The target is an HTH luxR-type domain-containing protein from Actinomycetes: MTTTDTQATPTLLTDAQRRAAAPLVYGGTNETIGAQIHLSAEGVASHLRTARNALGRRGCSRPVLAHALLTAREVRPPACQRSCPDFTVRDLRLLKALAEHSLNEDIGRAIGVPGSDVRTEIDALVAKAYADNAVHLVGLGHAWGILGESAPSGAGSRLEPADSTAGAE

The starting binder is a nanobody (VHH) of 117 residues: QVQLAESGGGLVQPGGSLRLSCSASGGTDGIFREGWYRQAPGKQRELVASINPRLGGATNYADSVKGRFTISRDNVEKRVYLEMNNLKPEDTAVYYCNAIKDFEEYWGQGTQVTVSS

A model of the two together, with the target as the first chain:
């Protein structure tokens, strides 16, 4: 099958799954995503469930799914013109834990609080970031360079520079 | 891992200027944020200024130093500077360099700044 996609990016998701996934990283609900892409909330849920399966994250939380989608580069980070808040290192660790663990017990363990306190901690971080919800917060974590690939000045984990180009930015 | 070293502290008269420098070594690629904090006797450590090298060098300042202090970064030499102008006695503190990398926080040993006539 000849493809017309010139990006050469390996694709784990169908176009339909990617269309449903793009508004998720802005914090969209299945209902709001469905309205945007002209599917029922159930149709959106089905696409996101199969995206979880394709990413090897069956049954994961929506924040973990958003993180997996962004790490795999199946979607782009949400647009944001705001500067990154002055997060403490503890705030950054909570954001990482939210992106990596579906269960509040595991999130709490990562930051040293009981699982029963995790919701309050996440809500405070969401508010500090002016995010719409925890899923959007994870998306903003990628937009601000907190999550995902580390990109120090003049280096990265991009293609091996063996193609000798400065244009591979 | 990351090791931070401050220099440039000292004694200065009110209205004077100082330039603090912080050098970073030991695995400095991927630093998310660098900054300066200060702690006066009997007070909690407070943020003075920060810079985020990944976000185009975005800066943040405490209200008490805006317009007087400037943070900057030499990305090649991995140095962070704090230019302090129009210094006041209330700026007297130990100044600490800080960096965040890989969700870990690193501190220098501090340099004393004393503003006194």

The site combines helical target residues (Val89, Leu92, Arg93, Lys96, Trp144) with loops around Asp86 and Ile146. At the start, the binder's CDR3 lies against the helix bearing Leu92, CDR1 reaches that helix and both loops, and CDR2 meets target Cys84, Trp144, Gly145 and Ser150. Numbering is sequential along each chain and follows no antibody scheme.

All structures here are computer models, and every effect on binding is predicted from them rather than measured. Each trial makes one or more swaps in the incumbent, the best design so far.

## Trial 1: F103V

Does F103V improve binding to the target? No, it is a predicted regression. In CDR3, binder Phe103 rests against target Leu92, Arg93, Lys96 and Ile146, and its backbone hydrogen-bonds to Arg93. With valine, the binder cannot be placed reliably. A short, branched side chain probably cannot cover the surface that the ring spans. The starting design remains the incumbent.

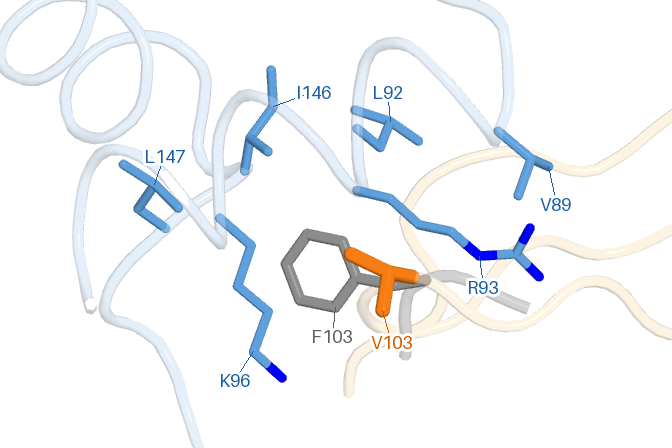
F103V, with the old side chain gray, the new one orange, and target Val89, Leu92, Arg93, Lys96, Ile146 and Leu147 blue. In every panel, a dashed line is a polar contact in that particular model; some don't hold up in repeat predictions, and the text doesn't count them.

## Trial 2: D29N

Would D29N hurt the binder's grip? No, binding is expected to hold steady. The pose moves, but neither aspartate nor asparagine at this CDR1 position keeps hold of the target, so the charge seems to matter little. The swap is not kept.

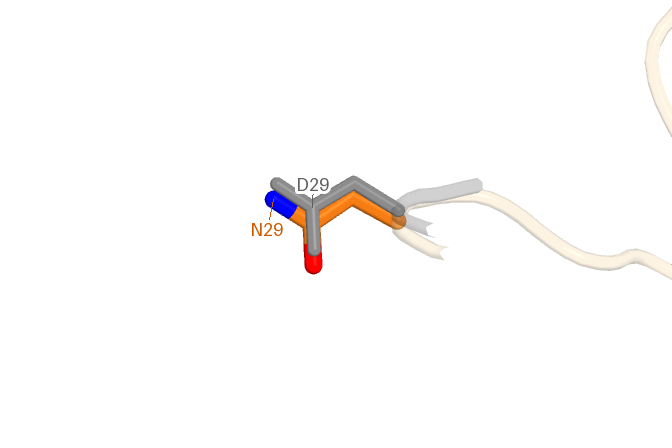
D29N, with the old binder laid onto the new pose and no target residue near enough to draw.

## Trial 3: E34L/A58G

Judge E34L/A58G: does binding drop? No, predicted binding climbs. The binder trades an acid for a hydrophobic side chain in CDR1 and loses a methyl group in CDR2. The pose changes, yet neither position has a lasting target contact before or after. The contacts do not explain the gain, and neither swap can be credited alone. Both enter the incumbent.

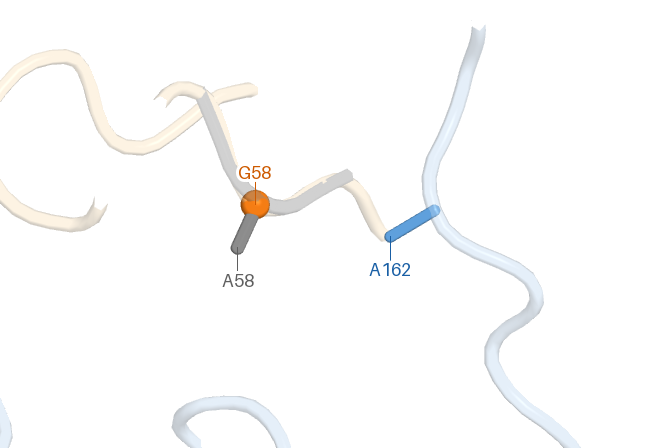
A58G near target Ala162, with the old binder laid onto the new pose.

## Trial 4: N52Y

Quick check on N52Y: gain, loss or wash? A large predicted gain. Binder Asn52, in CDR2, only grazes target Cys84, whereas tyrosine hydrogen-bonds to target Asp86. As the binder resettles, its Ser50 also hydrogen-bonds to Asp86 and its Asn60 comes to rest against that residue. The longer side chain apparently brings a hydroxyl within reach of the carboxylate, in a pose that lets its neighbours join in. N52Y is carried forward.

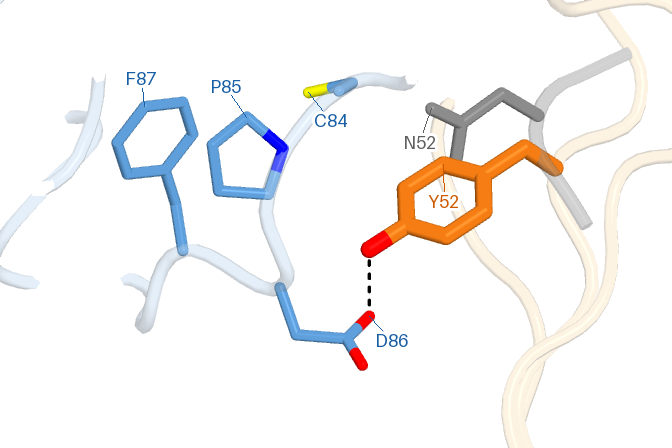
N52Y beside target Cys84, Pro85, Asp86 and Phe87.

## Trial 5: F32L/F103D

Is F32L/F103D an improvement? No, it is a severe predicted regression. Binder Phe32 in CDR1 and Phe103 in CDR3 both press on target Leu92 and Ile146, and without these rings no dependable pose emerges. Aspartate might seem to suit target Arg93 and Lys96, but it would also put a charge against the hydrophobic patch. Either swap could be responsible, and both are dropped.

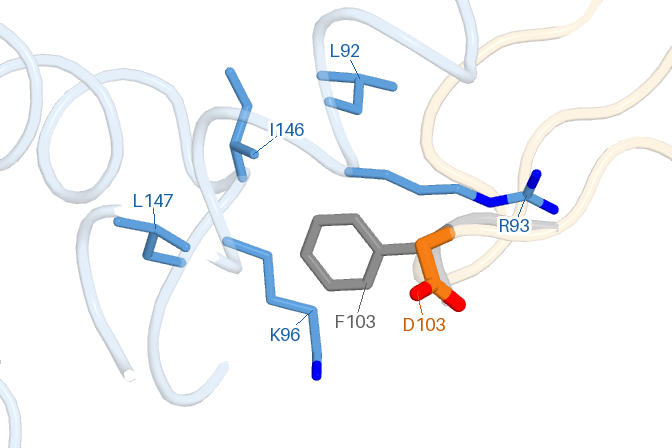
F103D among target Leu92, Arg93, Lys96 and Ile146, with the variant laid onto the earlier pose.

## Trial 6: F103V/E104T

Would F103V/E104T loosen the binder's hold? Yes, modelled binding weakens greatly. These CDR3 swaps remove both the binder's Phe103 ring and the salt bridge from its Glu104 to target Arg93, leaving the docking uncertain. That arginine probably benefits from a ring along its stem and an acid at its tip, though this trial cannot separate the two. The incumbent stands.

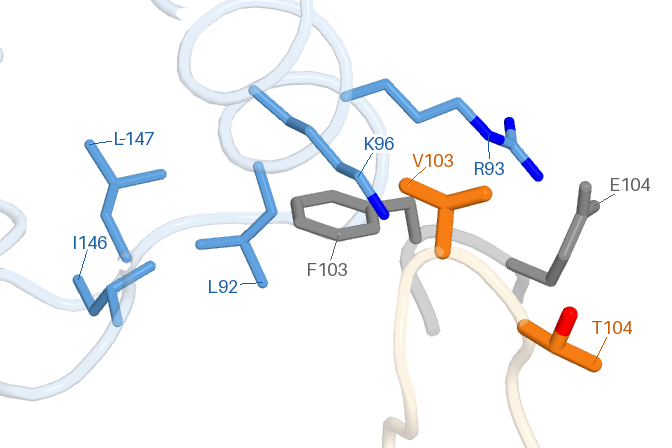
F103V/E104T with target Leu92, Arg93, Lys96, Ile146 and Leu147.

## Trial 7: I100M

Consider I100M: does binding drop? Yes, it is predicted to drop steeply. Binder Ile100, in CDR3, nestles against target Val89 and Leu92, while the methionine variant has no trustworthy placement. Both residues are hydrophobic, so shape is the likely issue: a compact, branched side chain may fit where a longer, flexible one does not. Isoleucine stays.

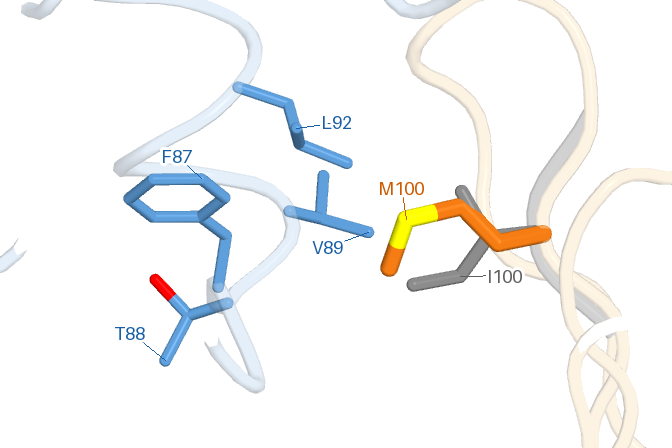
I100M near target Phe87, Thr88, Val89 and Leu92, with the variant laid onto the earlier pose.

## Trial 8: F32V

Is F32V a gain, a loss or a wash? A large computed loss. Valine only brushes target Leu92 and Ile146, where binder Phe32 sits firmly. The pose moves, the binder's Ser50 and Tyr52 lose their hydrogen bonds to target Asp86, and its Leu55 leaves target Trp144.

Binder Tyr52 now reaches target Ile146 and the Phe87 backbone, and binder Arg54 meets target Gly145, but these do not compensate. The CDR1 ring seems to help position CDR2 as well, and it is retained.

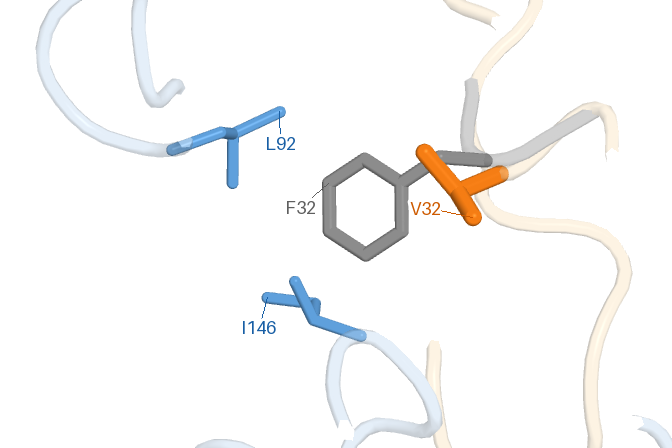
F32V beside target Leu92 and Ile146, with the old binder laid onto the new pose.

## Trial 9: E104D

Does E104D make for better binding? No, the prediction is far worse. Binder Glu104 forms a salt bridge with target Arg93. Aspartate keeps the charge but is a methylene shorter, and the variant finds no convincing pose. This suggests that the acid needs reach as well as charge. The swap is discarded.

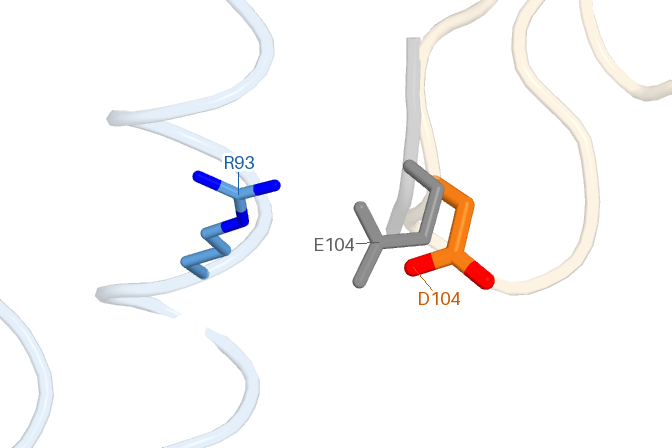
E104D and target Arg93, with the variant laid onto the earlier pose.

## Trial 10: R54K

Would R54K hurt the binder's grip? Yes, it is expected to weaken binding. In the incumbent's CDR2, Arg54 only skims target Ser150 and Ala151. Lysine keeps the positive charge but makes no persistent contact, and the pose changes. Arginine's longer reach may help, although such faint contacts explain little. Arginine stays.

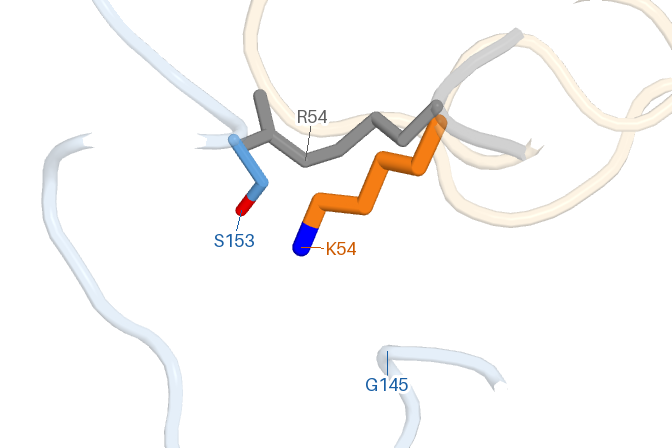
R54K near target Gly145 and Ser153, with the old binder laid onto the new pose.

## Trial 11: Y52L

Judge Y52L: does binding drop? Yes, predicted binding falls. Leucine leans on target Cys84 but cannot replace the hydrogen bond from binder Tyr52 to target Asp86. In the altered pose, binder Ser50 also loses its bond to Asp86, while binder Arg54 gains one to target Ser150. Hydrophobic packing appears to be an incomplete substitute for the hydroxyl, and tyrosine is kept.

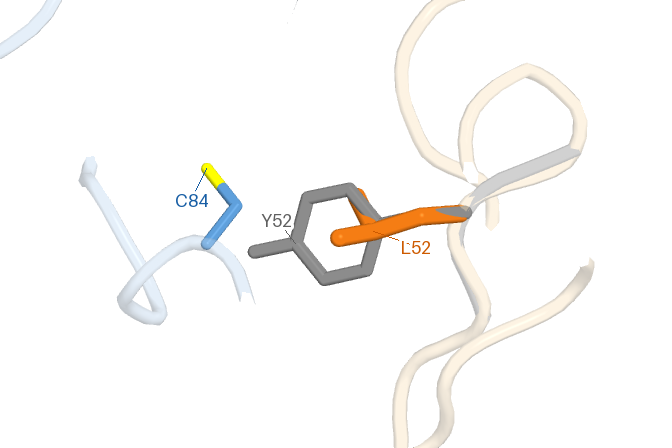
Y52L beside target Cys84, with the old binder laid onto the new pose.

## Trial 12: L55F

Quick check on L55F: gain, loss or wash? A heavy predicted loss. Binder Leu55, in CDR2, lies against target Trp144, whereas phenylalanine settles on target Gly145. The binder moves, and target Asp86 loses its hydrogen bond from binder Tyr52 and its packing with binder Asn60. The bulkier ring probably pushes the loop out of place. The incumbent is unchanged.

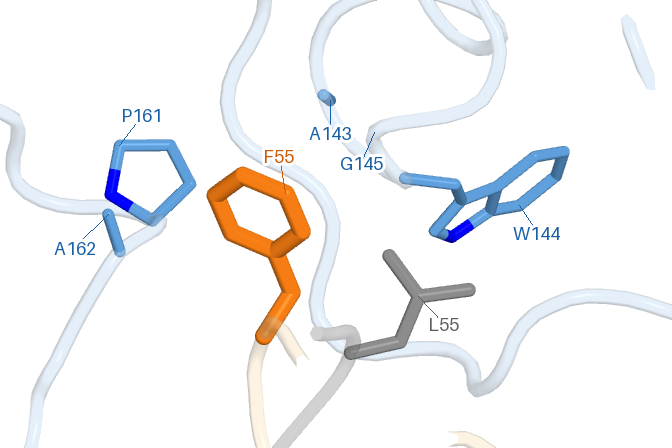
L55F near target Ala143, Trp144 and Gly145, with the old binder laid onto the new pose.

## Trial 13: F103V

Does F103V improve binding now that the incumbent carries E34L/N52Y/A58G? No, it is a large predicted regression. Binder Phe103 still covers target Leu92, Arg93, Lys96 and Ile146, and valine again leaves the binder's position in doubt. The gains elsewhere do not seem to make this ring dispensable, and it stays.

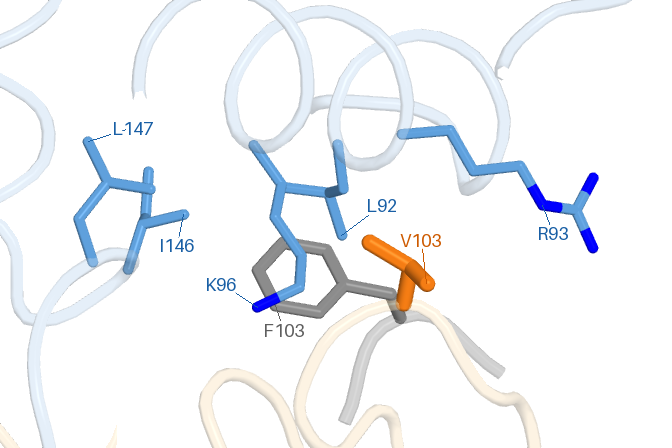
F103V among target Leu92, Arg93, Lys96, Ile146 and Leu147.

## Trial 14: G56D

Would G56D weaken the binder's hold? No, it is predicted to strengthen it. Neither glycine nor aspartate at this CDR2 position touches the target consistently, so no direct contact explains the result. The pose does adjust, and replacing a flexible glycine may favor a useful loop shape, but that is conjecture. G56D joins the incumbent.

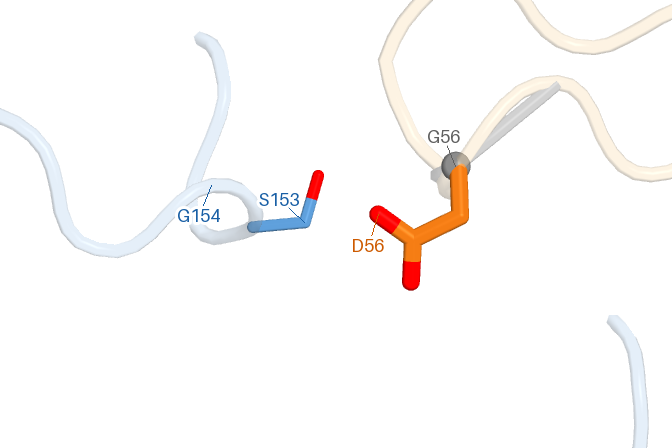
G56D near target Ser153 and Gly154, with the old binder laid onto the new pose.

## Trial 15: Y52N/E105V

Consider Y52N/E105V: does binding drop? Yes, computed binding drops sharply. By now binder Tyr52 rests on target Cys84 and hydrogen-bonds to Asp86 and the Pro85 backbone, while binder Glu105, in CDR3, lies against target Val89. The variant cannot be docked with any certainty. Undoing N52Y is a plausible cause, but the share due to E105V is unknown. Neither swap is kept.

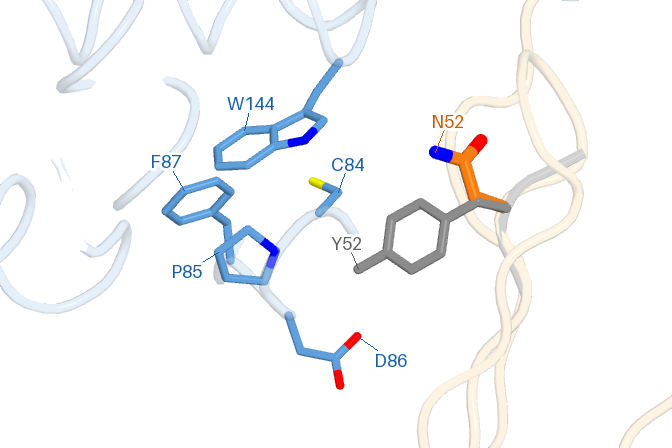
Y52N with target Cys84, Pro85, Asp86, Phe87 and Trp144, the variant laid onto the earlier pose.

## Trial 16: F103V/E104K

Is F103V/E104K a gain, a loss or a wash? A large modelled loss. The binder gives up its Phe103 ring, and a positive charge replaces the acid paired with target Arg93. No reliable pose results. Repulsion is plausible, but F103V is damaging by itself, so lysine's effect cannot be isolated. The incumbent stands.

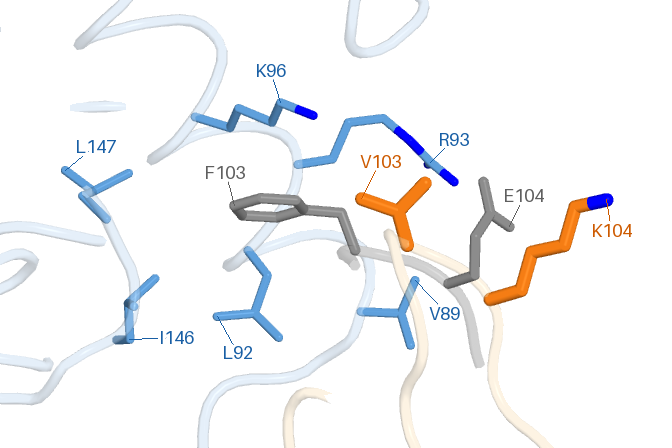
F103V/E104K with target Val89, Leu92, Arg93, Lys96 and Ile146.

## Trial 17: S50Q

Does S50Q represent an improvement? No, it is a predicted regression. Like binder Ser50 in CDR2, glutamine hydrogen-bonds to target Asp86. However, the pose shifts, the binder's Tyr52 and Asn60 lose their bonds to that acid, and Asn60 also stops packing against it. The longer side chain seems to keep its own bond at its neighbours' expense. Serine stays.

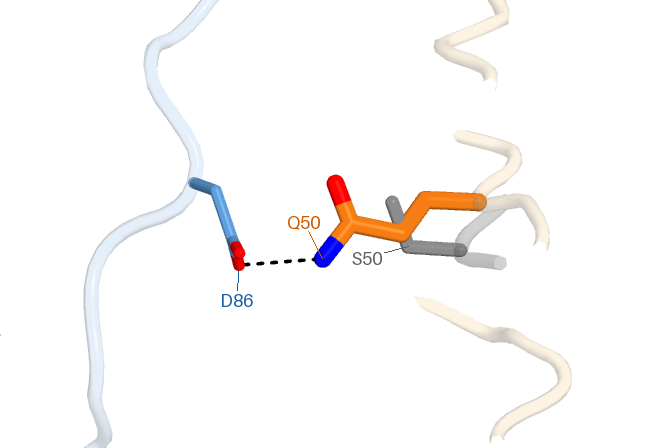
S50Q beside target Asp86.

## Trial 18: D29G/R33I

Would D29G/R33I hurt the binder's grip? Yes, predicted binding is much weaker. In CDR1, binder Arg33 forms a salt bridge with target Asp86 and a hydrogen bond to the target's Phe87 backbone. An isoleucine side chain can do neither, and the variant's placement is unresolved. Binder Asp29 has no stable contact, making R33I the likelier cause, although glycine could also loosen the loop. Both swaps are dropped.

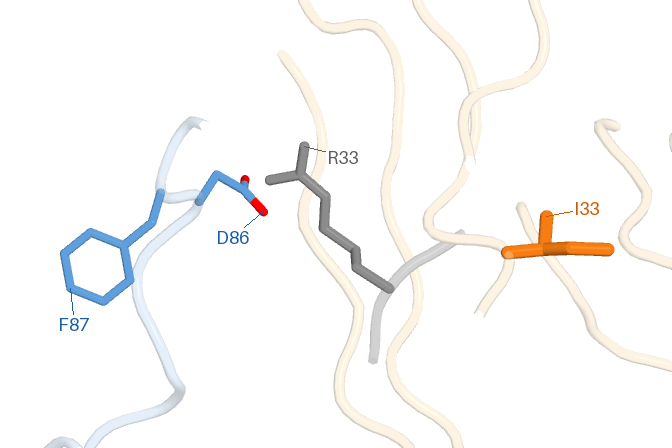
R33I near target Asp86 and Phe87, with the variant laid onto the earlier pose.

## What the target wants

The best design carries E34L/N52Y/G56D/A58G and is predicted to bind far better than the start, with a confidently modelled interface: QVQLAESGGGLVQPGGSLRLSCSASGGTDGIFRLGWYRQAPGKQRELVASIYPRLDGGTNYADSVKGRFTISRDNVEKRVYLEMNNLKPEDTAVYYCNAIKDFEEYWGQGTQVTVSS

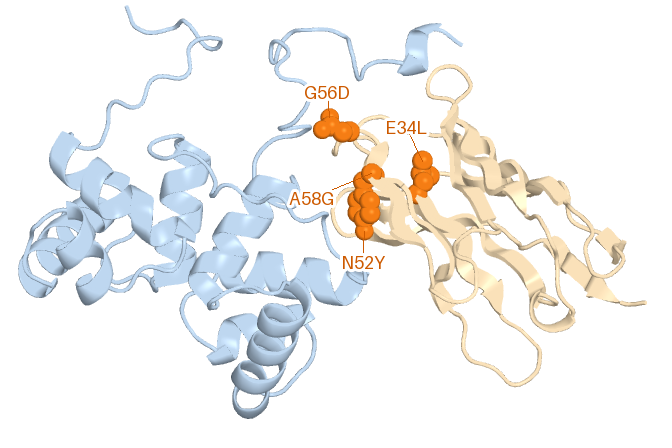
The final complex, with the target pale blue, the binder pale orange and the side chains that differ from the start as orange spheres.

The predictions favor a close hydrophobic fit around target Leu92. Aromatic rings at binder positions 32 and 103 cover it together with target Ile146, and the binder's branched Ile100 spans it and target Val89. Alongside, a full-length glutamate at binder position 104 pairs with target Arg93.

Around target Asp86, they favor a polar network from the binder: a positive Arg33, a small Ser50 and a long, hydroxyl-bearing Tyr52, supported by framework Asn60 and Leu47. Binder Leu55 suits the adjoining surface of target Cys84 and Trp144. Arg54, G56D and the E34L/A58G pair are also preferred in the binder, for reasons the contacts leave open.

The predictions argue against shrinking the binder's rings, shortening its Glu104 or enlarging its Ser50 or Leu55. Even mild-looking swaps such as I100M and R54K lower predicted binding, which suggests that this site selects for length and shape as well as charge and hydrophobicity.